# Reshaping an antibody against an Apibacter monooxygenase

The antibody Fv studied here covers a patch of an Apibacter monooxygenase made of two helices and neighbouring loops. The patch mixes hydrophobic side chains with charged ones and stretches of exposed backbone. All structures and binding outcomes described here come from computation, and none has been measured.

Target sequence: MILIQLSFDFPPSMMGEELVKVGKDLADSINNEAGFISKIWTENPETGKAGGIYLFENKETAENYMDMHAKRIQGLGIEKFDVQYFSVNETLSKINRGI

Starting antibody: VH: QVQLVQSGAEVKKPGSSVKVSCKASGGSKAFLAIGWVRQAPGQGLEWVGSVVIMFEKINYARKFQGRVTITADKSSNIAYMELTSLRFEDTAVYYCARIKLNLKPTYKQPLLATLDVWGQGTTVTVSS VL: QSALTQPPSASGSPGQSVTISCTGTYNNVEYEFIVSWYQQHAGKVPKLMIFENSKRPSGVPDRFSGSKSGNTASLTVSGLQAEDEADYYCSSLIDVNLRYVFGGGTKLTVL

Predicted starting complex, target first:
């Protein structure tokens, strides 16, 4: 199980309800991606950062998705972003209902 | 229900410049993208360039590189296209159009886009 | 060149079908050939008729249809009517940076 941490600068005015309006179709579409388990959409209007916490079954499917998605967000105008990959400690994470 | 309203017609001399505006209203402001297309009299449609307004991401057609400047005012949702060193062959109608993005592509591409809403056009006449 | 090639003209009689082609001049395996079609009556603003090769926007009659085979896209106008007399342009997105190319246009005449 692989976790992706994505972060980028994003206008606070486009967060919250505005992000829901434009992000719903994108949120629906990821449900059909190979190896996708879950996504938590993250935003912080005080710092002007947005992104997501993604869970994928394996590294191959996580990388395949993020390689495509990175190009997508660049095309939208988000050219600077941070992507980090982690293995999930499943035993500990299940104790706290993280998975 | 996006609407695009452009600035009025302009008559310019060779060697001068022109700045055309395109104000977007209605619809969601997130990822609003505007393309610029020109059409000389009796000629076809020609791509000039684009801007994603909120991020000021700008791209130009190679033909116009160095003569065109595309800008945006995020607070008012206005895109601008400025063309410098005007020539007689720059006489054309200049359109802005909304670039509608498909974020759920069914193809190899990370995104797809179409020009679904067009402004009324701005006639620029270059004459001495 | 990343040009799109269209015939300069096409014609048909009322009630018939006309097909207009749009051919990409290169095979781009990294960016699939996907076209949109625009109709422009004389002195009017272009109107989107077909996108993503074969999809119709709301309000476009189903007698307008699109298809693609390899690097050639086709717009078919069936049940031809006098009001279909216009210029038709194909276009394609050539990269993720929202760069487009247009075909040279096809003048459709209804005889």
């Amino acid at each position: 199980m692989i976790l992706i941490q994505l972060s980028f600068d994003f206008p606070p005015s486009m967060m919250g309800e505005e992000l829901v309006k434009v992000g719903k179709d994108l949120a629906d579409s990821i449900n059909n991606e190979a190896g996708f388990i879950s996504k938590i959409w993250t935003e912080n209007p005080e710092t002007g950062k947005a992104g997501g916490i993604y869970l994928f079954e394996n590294k191959e499917t996580a990388e395949n998705y993020m390689d495509m998605h990175a190009k997508r967000i660049q095309g939208l105008g988000i050219e600077k972003f941070d992507v980090q990959y982690f293995s999930v400690n499943e035993t500990l994470s299940k104790i706290n209902r993280g998975i | 229900q996006v609407q695009l309203v452009q600035s009025g017609a302009e008559v310019k001399k060779p060697g001068s410049s022109v700045k055309v505006s395109c104000k977007a209203s209605g619809g969601s402001k997130a990822f609003l993208a505007i393309g610029w297309v020109r059409q000389a009299p009796g000629q076809g449609l020609e791509w000039v360039g684009s801007v994603v307004i909120m991020f000021e991401k700008i791209n130009y057609a190679r033909k116009f590189q160095g003569r065109v400047t595309i800008t945006a005012d995020k607070s008012s949702n206005i895109a601008y296209m400025e063309l410098t060193s005007l020539r007689f062959e720059d006489t054309a109608v200049y359109y802005c159009a909304r670039i509608k993005l498909n974020l759920k592509p069914t193809y190899k591409q990370p995104l797809l886009a179409t020009l679904d809403v067009w402004g009324q056009g701005t006639t620029v006449t270059v004459s001495s | 060149q990343s040009a799109l090639t269209q015939p300069p003209s096409a014609s048909g009689s009322p009630g018939q079908s006309v097909t207009i082609s749009c051919t990409g001049t290169y095979n781009n395996v990294e960016y699939e050939f996907i076209v949109s079609w625009y109709q422009q009556h004389a002195g009017k603003v272009p109107k989107l008729m077909i996108f993503e090769n074969s999809k119709r926007p709301s309000g476009v009659p189903d007698r307008f249809s699109g298809s693609k085979s390899g690097n050639t896209a086709s717009l078919t106008v069936s049940g031809l009517q006098a009001e279909d007399e216009a210029d038709y342009y194909c276009s394609s997105l050539i990269d993720v940076n929202l760069r487009y190319v247009f075909g040279g246009g096809t003048k459709l005449t209804v005889l």

Numbering runs sequentially along each chain and follows no antibody numbering scheme. Antibody residues are marked VH or VL, and unmarked residues belong to the target.

On the target, one helix carries Val22, Asp25, Leu26 and Ser29, and the other runs through Met68 to Leu76. Phe10, Pro11 and Gly77 to Glu79 lie in loops. Each round makes replacements in the parent, the best design so far, and is compared with it.

## Round 1: VH Leu101Phe and VL Asn53Val

VH Leu101, in CDR-H3, rests against Leu76, while VL Asn53, in CDR-L2, makes no lasting contact with the target. With phenylalanine and valine in their places, the design ranks better and becomes the parent.

VH Phe101 still meets Leu76, and VL Val53 stays clear of the target. The broader ring may cover the leucine more fully, although the two replacements are not tested separately. The gain comes despite the loss of a salt bridge between VH Lys57 and Glu79.

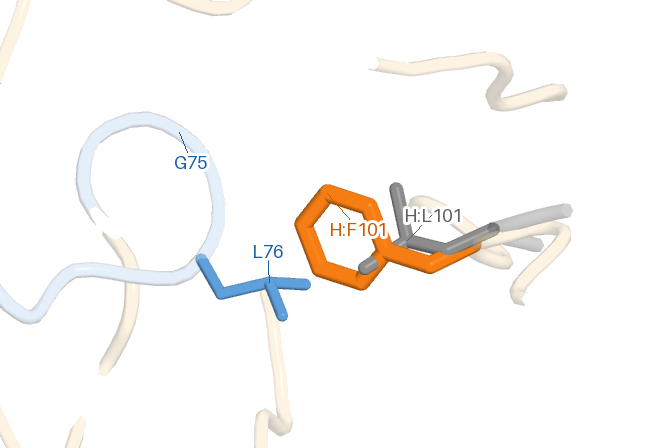
VH Leu101Phe beside Gly75 and Leu76, with the old side chain gray, the new one orange and target residues blue. These views use one predicted model apiece and draw its polar contacts as dashes; the description keeps to bonds found in a majority of the models.

## Round 2: VH Lys104Leu and VL Leu93Phe

VH Lys104 in CDR-H3 lies against Asp25 without a steady salt bridge, and VL Leu93 in CDR-L3 is off the interface. Replacing both scores above the parent, so both changes are carried forward.

VH Leu104 touches Asp25, Leu26 and Ser29, whereas VL Phe93 touches no target residue. Leucine plausibly suits this helix because it can nestle against Leu26 without burying a charge, though the VL replacement may also contribute.

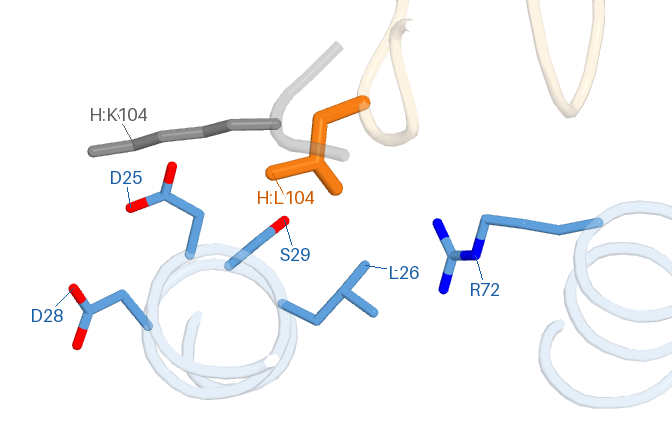
VH Lys104Leu near Asp25, Leu26, Ser29 and Arg72.

## Round 3: VH Phe31Tyr and VH Phe101Gln

VH Phe31, in CDR-H1, sits in a hydrophobic cluster formed by Phe10, Met14, Val22 and Leu76. VH Phe101 also leans on Leu76. The design with both replaced ranks far worse and is set aside.

VH Tyr31 hydrogen-bonds to the Leu76 backbone but leaves the rest of the cluster, and VH Gln101 lets go of the target. A new hydrogen bond apparently cannot repay so much lost nonpolar contact.

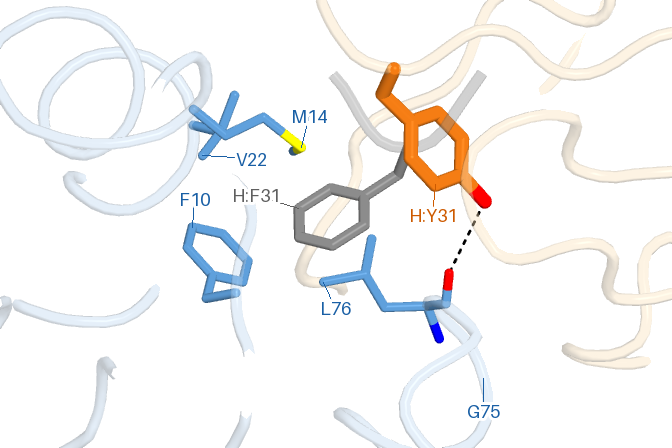
VH Phe31Tyr among Phe10, Met14, Val22 and Leu76.

## Round 4: VH Phe31Ile and VH Leu104Phe

This round puts a smaller, branched side chain into the cluster occupied by VH Phe31, and a ring where VH Leu104 meets Asp25, Leu26 and Ser29. It scores far below the parent.

The antibody shifts on the target. VH Ile31 reaches only Met14, VH Phe104 moves to Val22, Leu26 and Ile73, and VH Lys57 loses its hydrogen bond to the Gln74 backbone. Both replacements are hydrophobic, so shape is the likely problem, at either site or both.

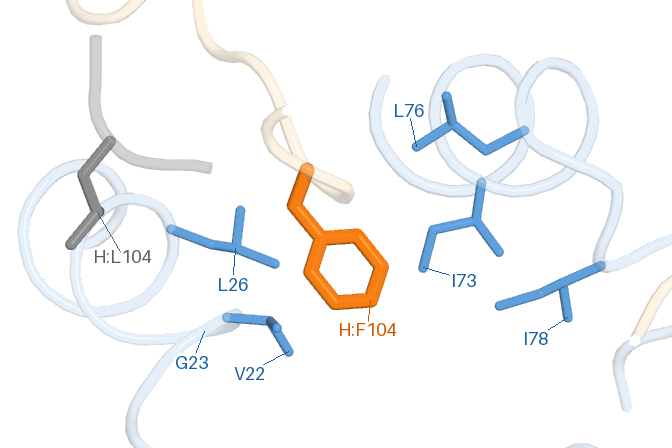
VH Leu104Phe near Val22, Leu26 and Ile73, with the old antibody laid onto the new pose.

## Round 5: VH Phe55Tyr and VL Val96Leu

VH Phe55, in CDR-H2, lies across the loop residues Phe10, Pro11, Gly77 and Ile78. VL Val96, in CDR-L3, touches Lys71. Enlarging both gives a design that ranks far lower.

VH Tyr55 forms a hydrogen bond to the Asp9 backbone but gives up Phe10 and Pro11, and VH Phe31 loses Val22. VL Leu96 keeps Lys71. The contacts point toward the hydroxyl drawing the ring out of its seat, without excluding an effect from VL.

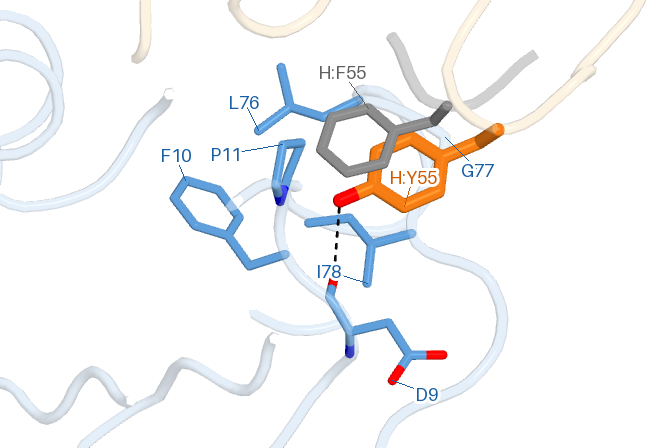
VH Phe55Tyr near Asp9, Phe10, Pro11, Gly77 and Ile78.

## Round 6: VH Phe55Met and VH Leu103Val

Methionine replaces VH Phe55 between the target loops, and valine replaces VH Leu103 in CDR-H3. That leucine touches Leu26 and Leu76 while its backbone hydrogen-bonds to Arg72. The pair ranks worse than the parent.

VH Met55 keeps Pro11, Gly77 and Ile78 and trades Phe10 for Met14. VH Val103 retains only Leu26, losing Leu76 and the hydrogen bond. Valine may be too short to bridge the two helices.

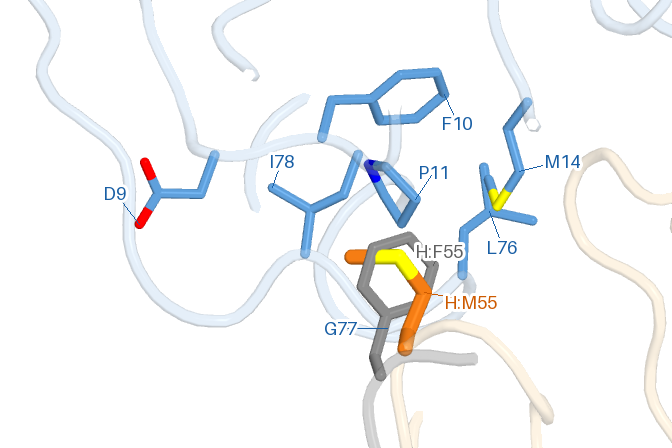
VH Phe55Met near Phe10, Pro11, Met14, Gly77 and Ile78.

## Round 7: VH Leu111Ser

VH Leu111, in CDR-H3, lies over Gly75. Serine here, as the sole replacement, scores below the parent.

VH Ser111 has no steady hold on the target. Glycine leaves the helix surface open to a close approach, and a small polar side chain probably cannot cover that space as leucine does.

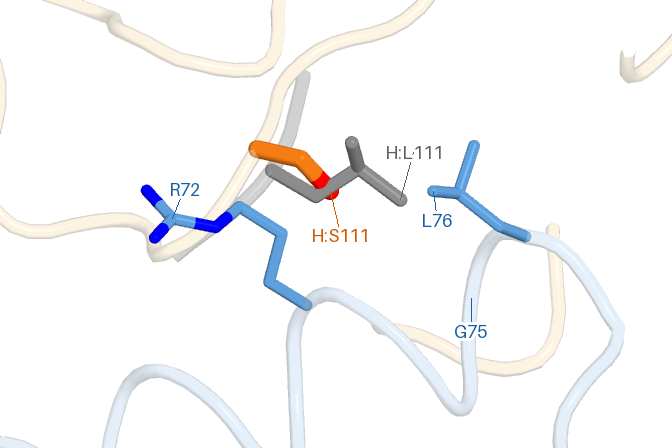
VH Leu111Ser beside Arg72, Gly75 and Leu76.

## Round 8: VL Tyr100Phe

VL Tyr100, in CDR-L3, has no regular contact with the target, and the replacement removes only its hydroxyl. The design ranks higher and takes over as the parent.

VL Phe100 does not reach the target either, but nearby VL Leu98 now settles on Gly75. Meanwhile VH Met54 loses Met14 and VH Pro110 loses Arg72. The benefit seems indirect, perhaps through the seating of CDR-L3, and the contacts do not settle its cause.

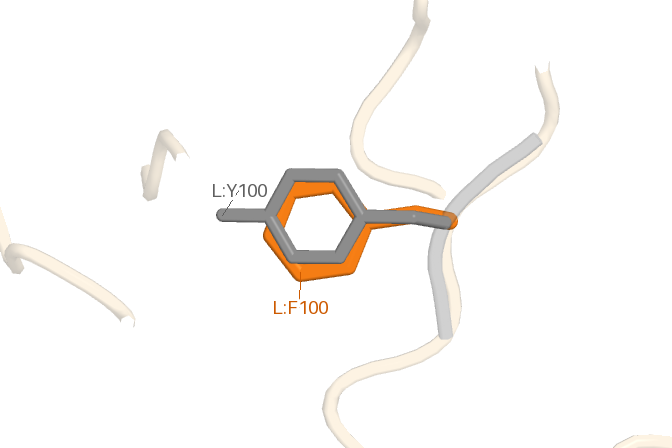
VL Tyr100Phe, with no target residue close enough to be drawn.

## Round 9: VH Asn102Asp

VH Asn102 sits between two contacting residues of CDR-H3 but does not itself engage the target. Giving it a negative charge makes the design rank worse.

VH Asp102 also stays off the target, yet VL Val96 loses Lys71 and Gln74, and VL Leu98 loses Gly75. The charge may disturb how the antibody's loops sit together, loosening the VL edge of the interface.

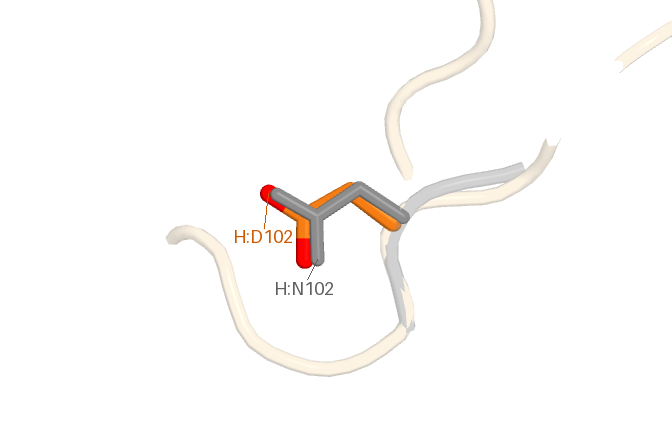
VH Asn102Asp, with no target residue in the close-up.

## Round 10: VH Lys29Leu and VL Ile94Leu

Neither VH Lys29 in CDR-H1 nor VL Ile94 in CDR-L3 touches the target consistently. With leucine at both, the design ranks about level with the parent, which is retained.

Neither leucine finds a partner on the target. The salt bridge from VH Lys57 to Glu79 returns, with no evident benefit.

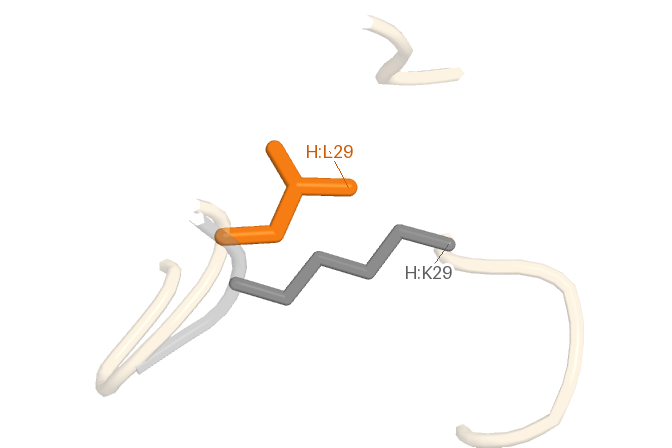
VH Lys29Leu, too far from the target for any of its residues to be drawn.

## Round 11: VH Phe55Ile and VL Leu98Ile

Isoleucine replaces both VH Phe55, which spans the two target loops, and VL Leu98, which covers Gly75. The result ranks lower.

VL Ile98 keeps Gly75, but VH Ile55 touches only Pro11 and Met14, leaving Gly77 and Ile78. VH Lys57 also loses its bond to the Gln74 backbone. A short, branched side chain probably cannot span both loops, although the VL replacement could share the cost.

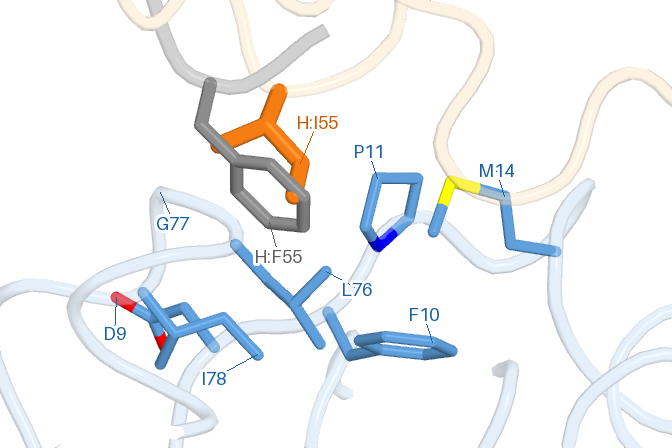
VH Phe55Ile near Pro11, Met14, Gly77 and Ile78.

## Round 12: VH Lys57Leu and VH Leu103Met

VH Lys57, in CDR-H2, hydrogen-bonds to the Gln74 backbone and lies along Gly77 and Glu79. VH Leu103 links Leu26 with Leu76. Replacing the two sends the design far below the parent in rank.

VH Leu57 keeps Gly77 and Glu79 but has no side-chain donor for the hydrogen bond. VH Met103 holds Leu76 and the backbone bond to Arg72, while losing Leu26. Losing a polar anchor and the link between the helices together could explain the drop.

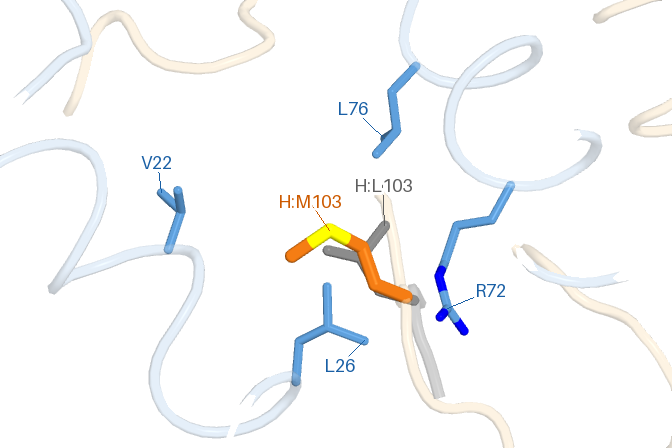
VH Leu103Met among Val22, Leu26, Arg72 and Leu76.

## Round 13: VH Leu104Lys and VH Ala113Ser

VH Leu104, which touches Asp25, Leu26 and Ser29, returns to the original lysine. VH Ala113, a CDR-H3 residue away from the target, becomes serine. This design ranks worse.

VH Lys104 reaches only Asp25, and VH Ser113 makes no contact. The result mirrors round 2 and supports the inference that covering Leu26 is worth more here than placing a positive charge near an aspartate.

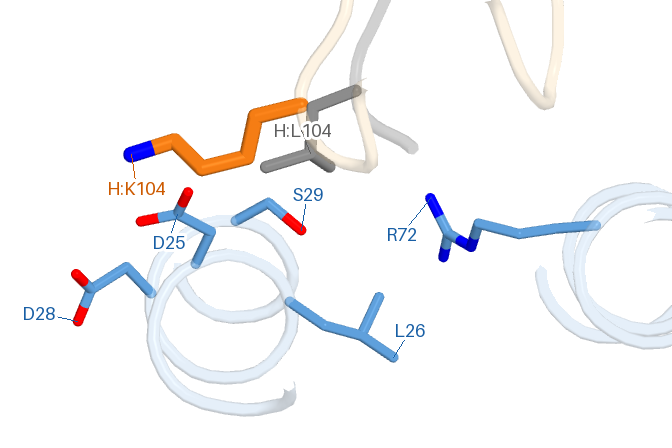
VH Leu104Lys near Asp25, Leu26 and Ser29.

## Round 14: VH Asn102Asp and VH Leu104Lys

Aspartate at the noncontacting VH Asn102 is now combined with lysine in place of VH Leu104 on the Asp25 helix. The combination scores below the parent.

VH Lys104 again meets only Asp25, and the intervening VH Leu103 loses Leu26 and its backbone bond to Arg72. The opposite charges evidently do not compensate for each other. Since the aspartate alone already ranks lower, this round says little about the lysine by itself.

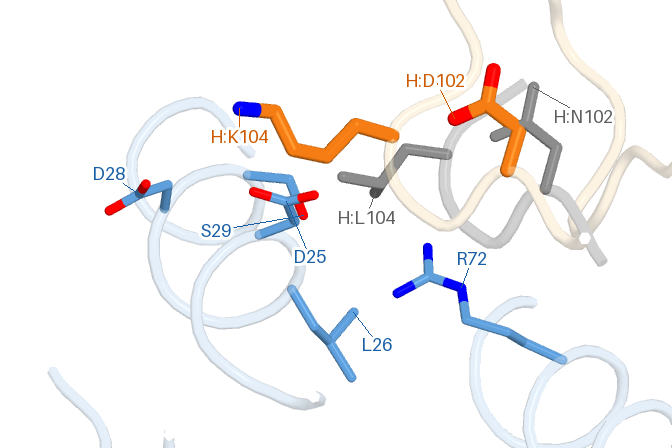
VH Leu104Lys and VH Asn102Asp, with Asp25, Leu26, Ser29 and Arg72.

## Round 15: VH Lys29Leu

VH Lys29, which has no steady target partner, becomes leucine on its own. The ranking is essentially unchanged, and the parent stays.

VH Leu29 makes no contact, and the interface remains as it was. As in round 10, extra hydrophobicity seems to earn nothing where there is no target surface to cover.

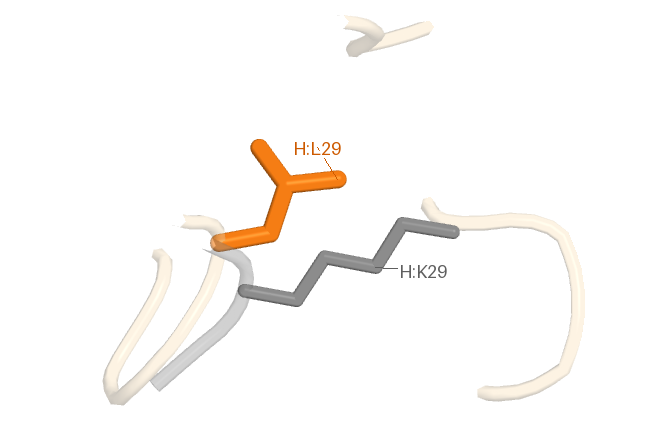
VH Lys29Leu, with no target residue near enough to show.

## Round 16: VH Phe31His and VH Leu111Asn

Polar residues replace VH Phe31 in the hydrophobic cluster and VH Leu111 over Gly75. The design ranks far worse.

The antibody changes its pose. VH His31 keeps Met14 and Val22 but loses Phe10 and Leu76, and VH Asn111 leaves the target. Asparagine echoes the serine of round 7, while histidine's smaller, polar ring is probably a poor match for the cluster.

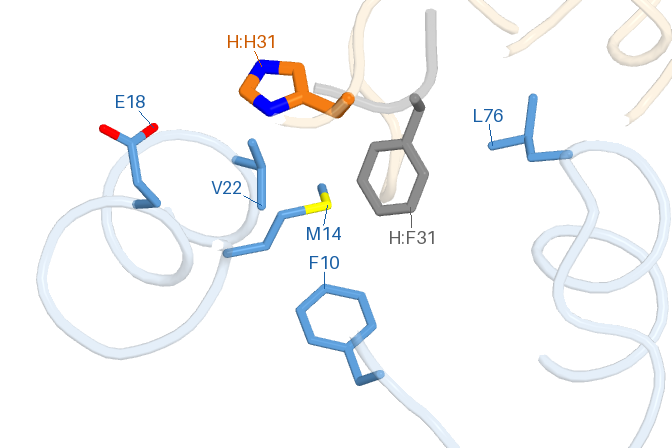
VH Phe31His near Phe10, Met14, Val22 and Leu76.

## Round 17: VH Phe55Met

Methionine alone replaces VH Phe55, whose ring touches Phe10, Pro11, Gly77 and Ile78. The design scores about the same as the parent and is not carried forward.

VH Met55 loses Phe10 but still joins Pro11 to Gly77 and Ile78. Nonpolar reach across both loops therefore seems to matter more than a ring. This also makes VH Leu103Val the likelier cause of the decline in round 6, though that round had an earlier parent.

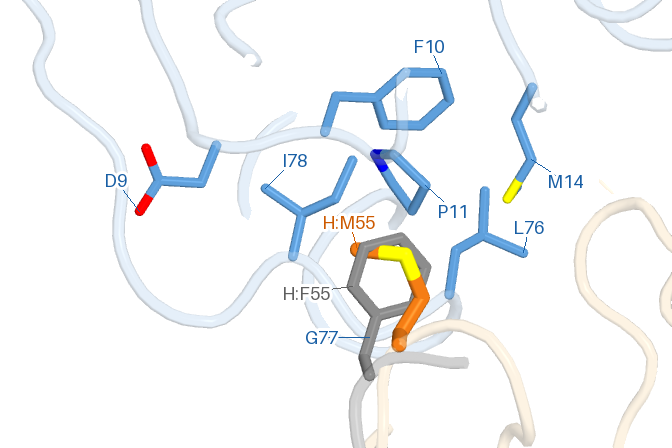
VH Phe55Met beside Phe10, Pro11, Gly77 and Ile78.

## The best design

The design from round 8 is the best overall. It ranks far better than the starting antibody, and its interface is predicted with confidence. It carries VH Leu101Phe and VH Lys104Leu at the interface, and VL Asn53Val, VL Leu93Phe and VL Tyr100Phe outside it.

Final antibody: VH: QVQLVQSGAEVKKPGSSVKVSCKASGGSKAFLAIGWVRQAPGQGLEWVGSVVIMFEKINYARKFQGRVTITADKSSNIAYMELTSLRFEDTAVYYCARIKFNLLPTYKQPLLATLDVWGQGTTVTVSS VL: QSALTQPPSASGSPGQSVTISCTGTYNNVEYEFIVSWYQQHAGKVPKLMIFEVSKRPSGVPDRFSGSKSGNTASLTVSGLQAEDEADYYCSSFIDVNLRFVFGGGTKLTVL

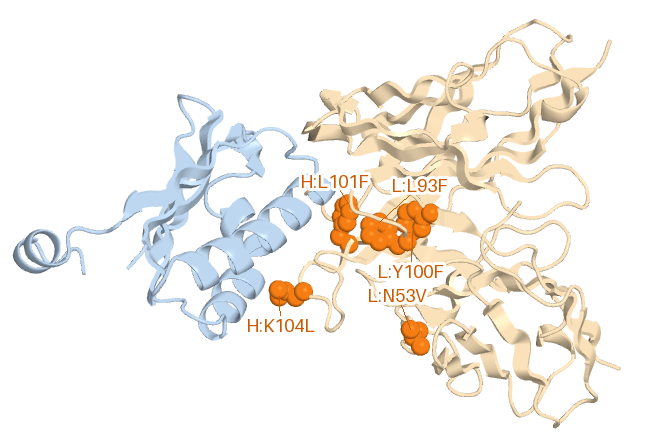
The final complex, with the target pale blue, the antibody pale orange and side chains that differ from the start as orange spheres.

## What this target wants from a binder

The predictions favor a hydrophobic core around Leu76, which is enclosed by VH Phe31, VH Val52, VH Phe101 and VH Leu103. Phenylalanine at VH 31 also reaches Phe10, Met14 and Val22, and every design replacing it ranks far worse, though each has a second change. Leucines at VH 103 and VH 104 cover Leu26, and VH 55 suits phenylalanine or methionine spanning the two loops. Along the Gly75 helix, the predictions favor nonpolar cover from VH Leu111, joined by VH Pro110, VL Val96 and VL Leu98.

The polar links to keep appear to be VH Lys57 to the Gln74 backbone and the VH Leu103 backbone to Arg72. The Glu79 salt bridge does not track with rank. Away from the target, phenylalanine is preferred to tyrosine at VL 100, and asparagine to aspartate at VH 102.

The predictions disfavor polar residues at the hydrophobic positions, even when they add a hydrogen bond, and side chains too short to bridge neighbouring parts of the target. Hydrophobicity appears to help where its shape fits the surface beneath it.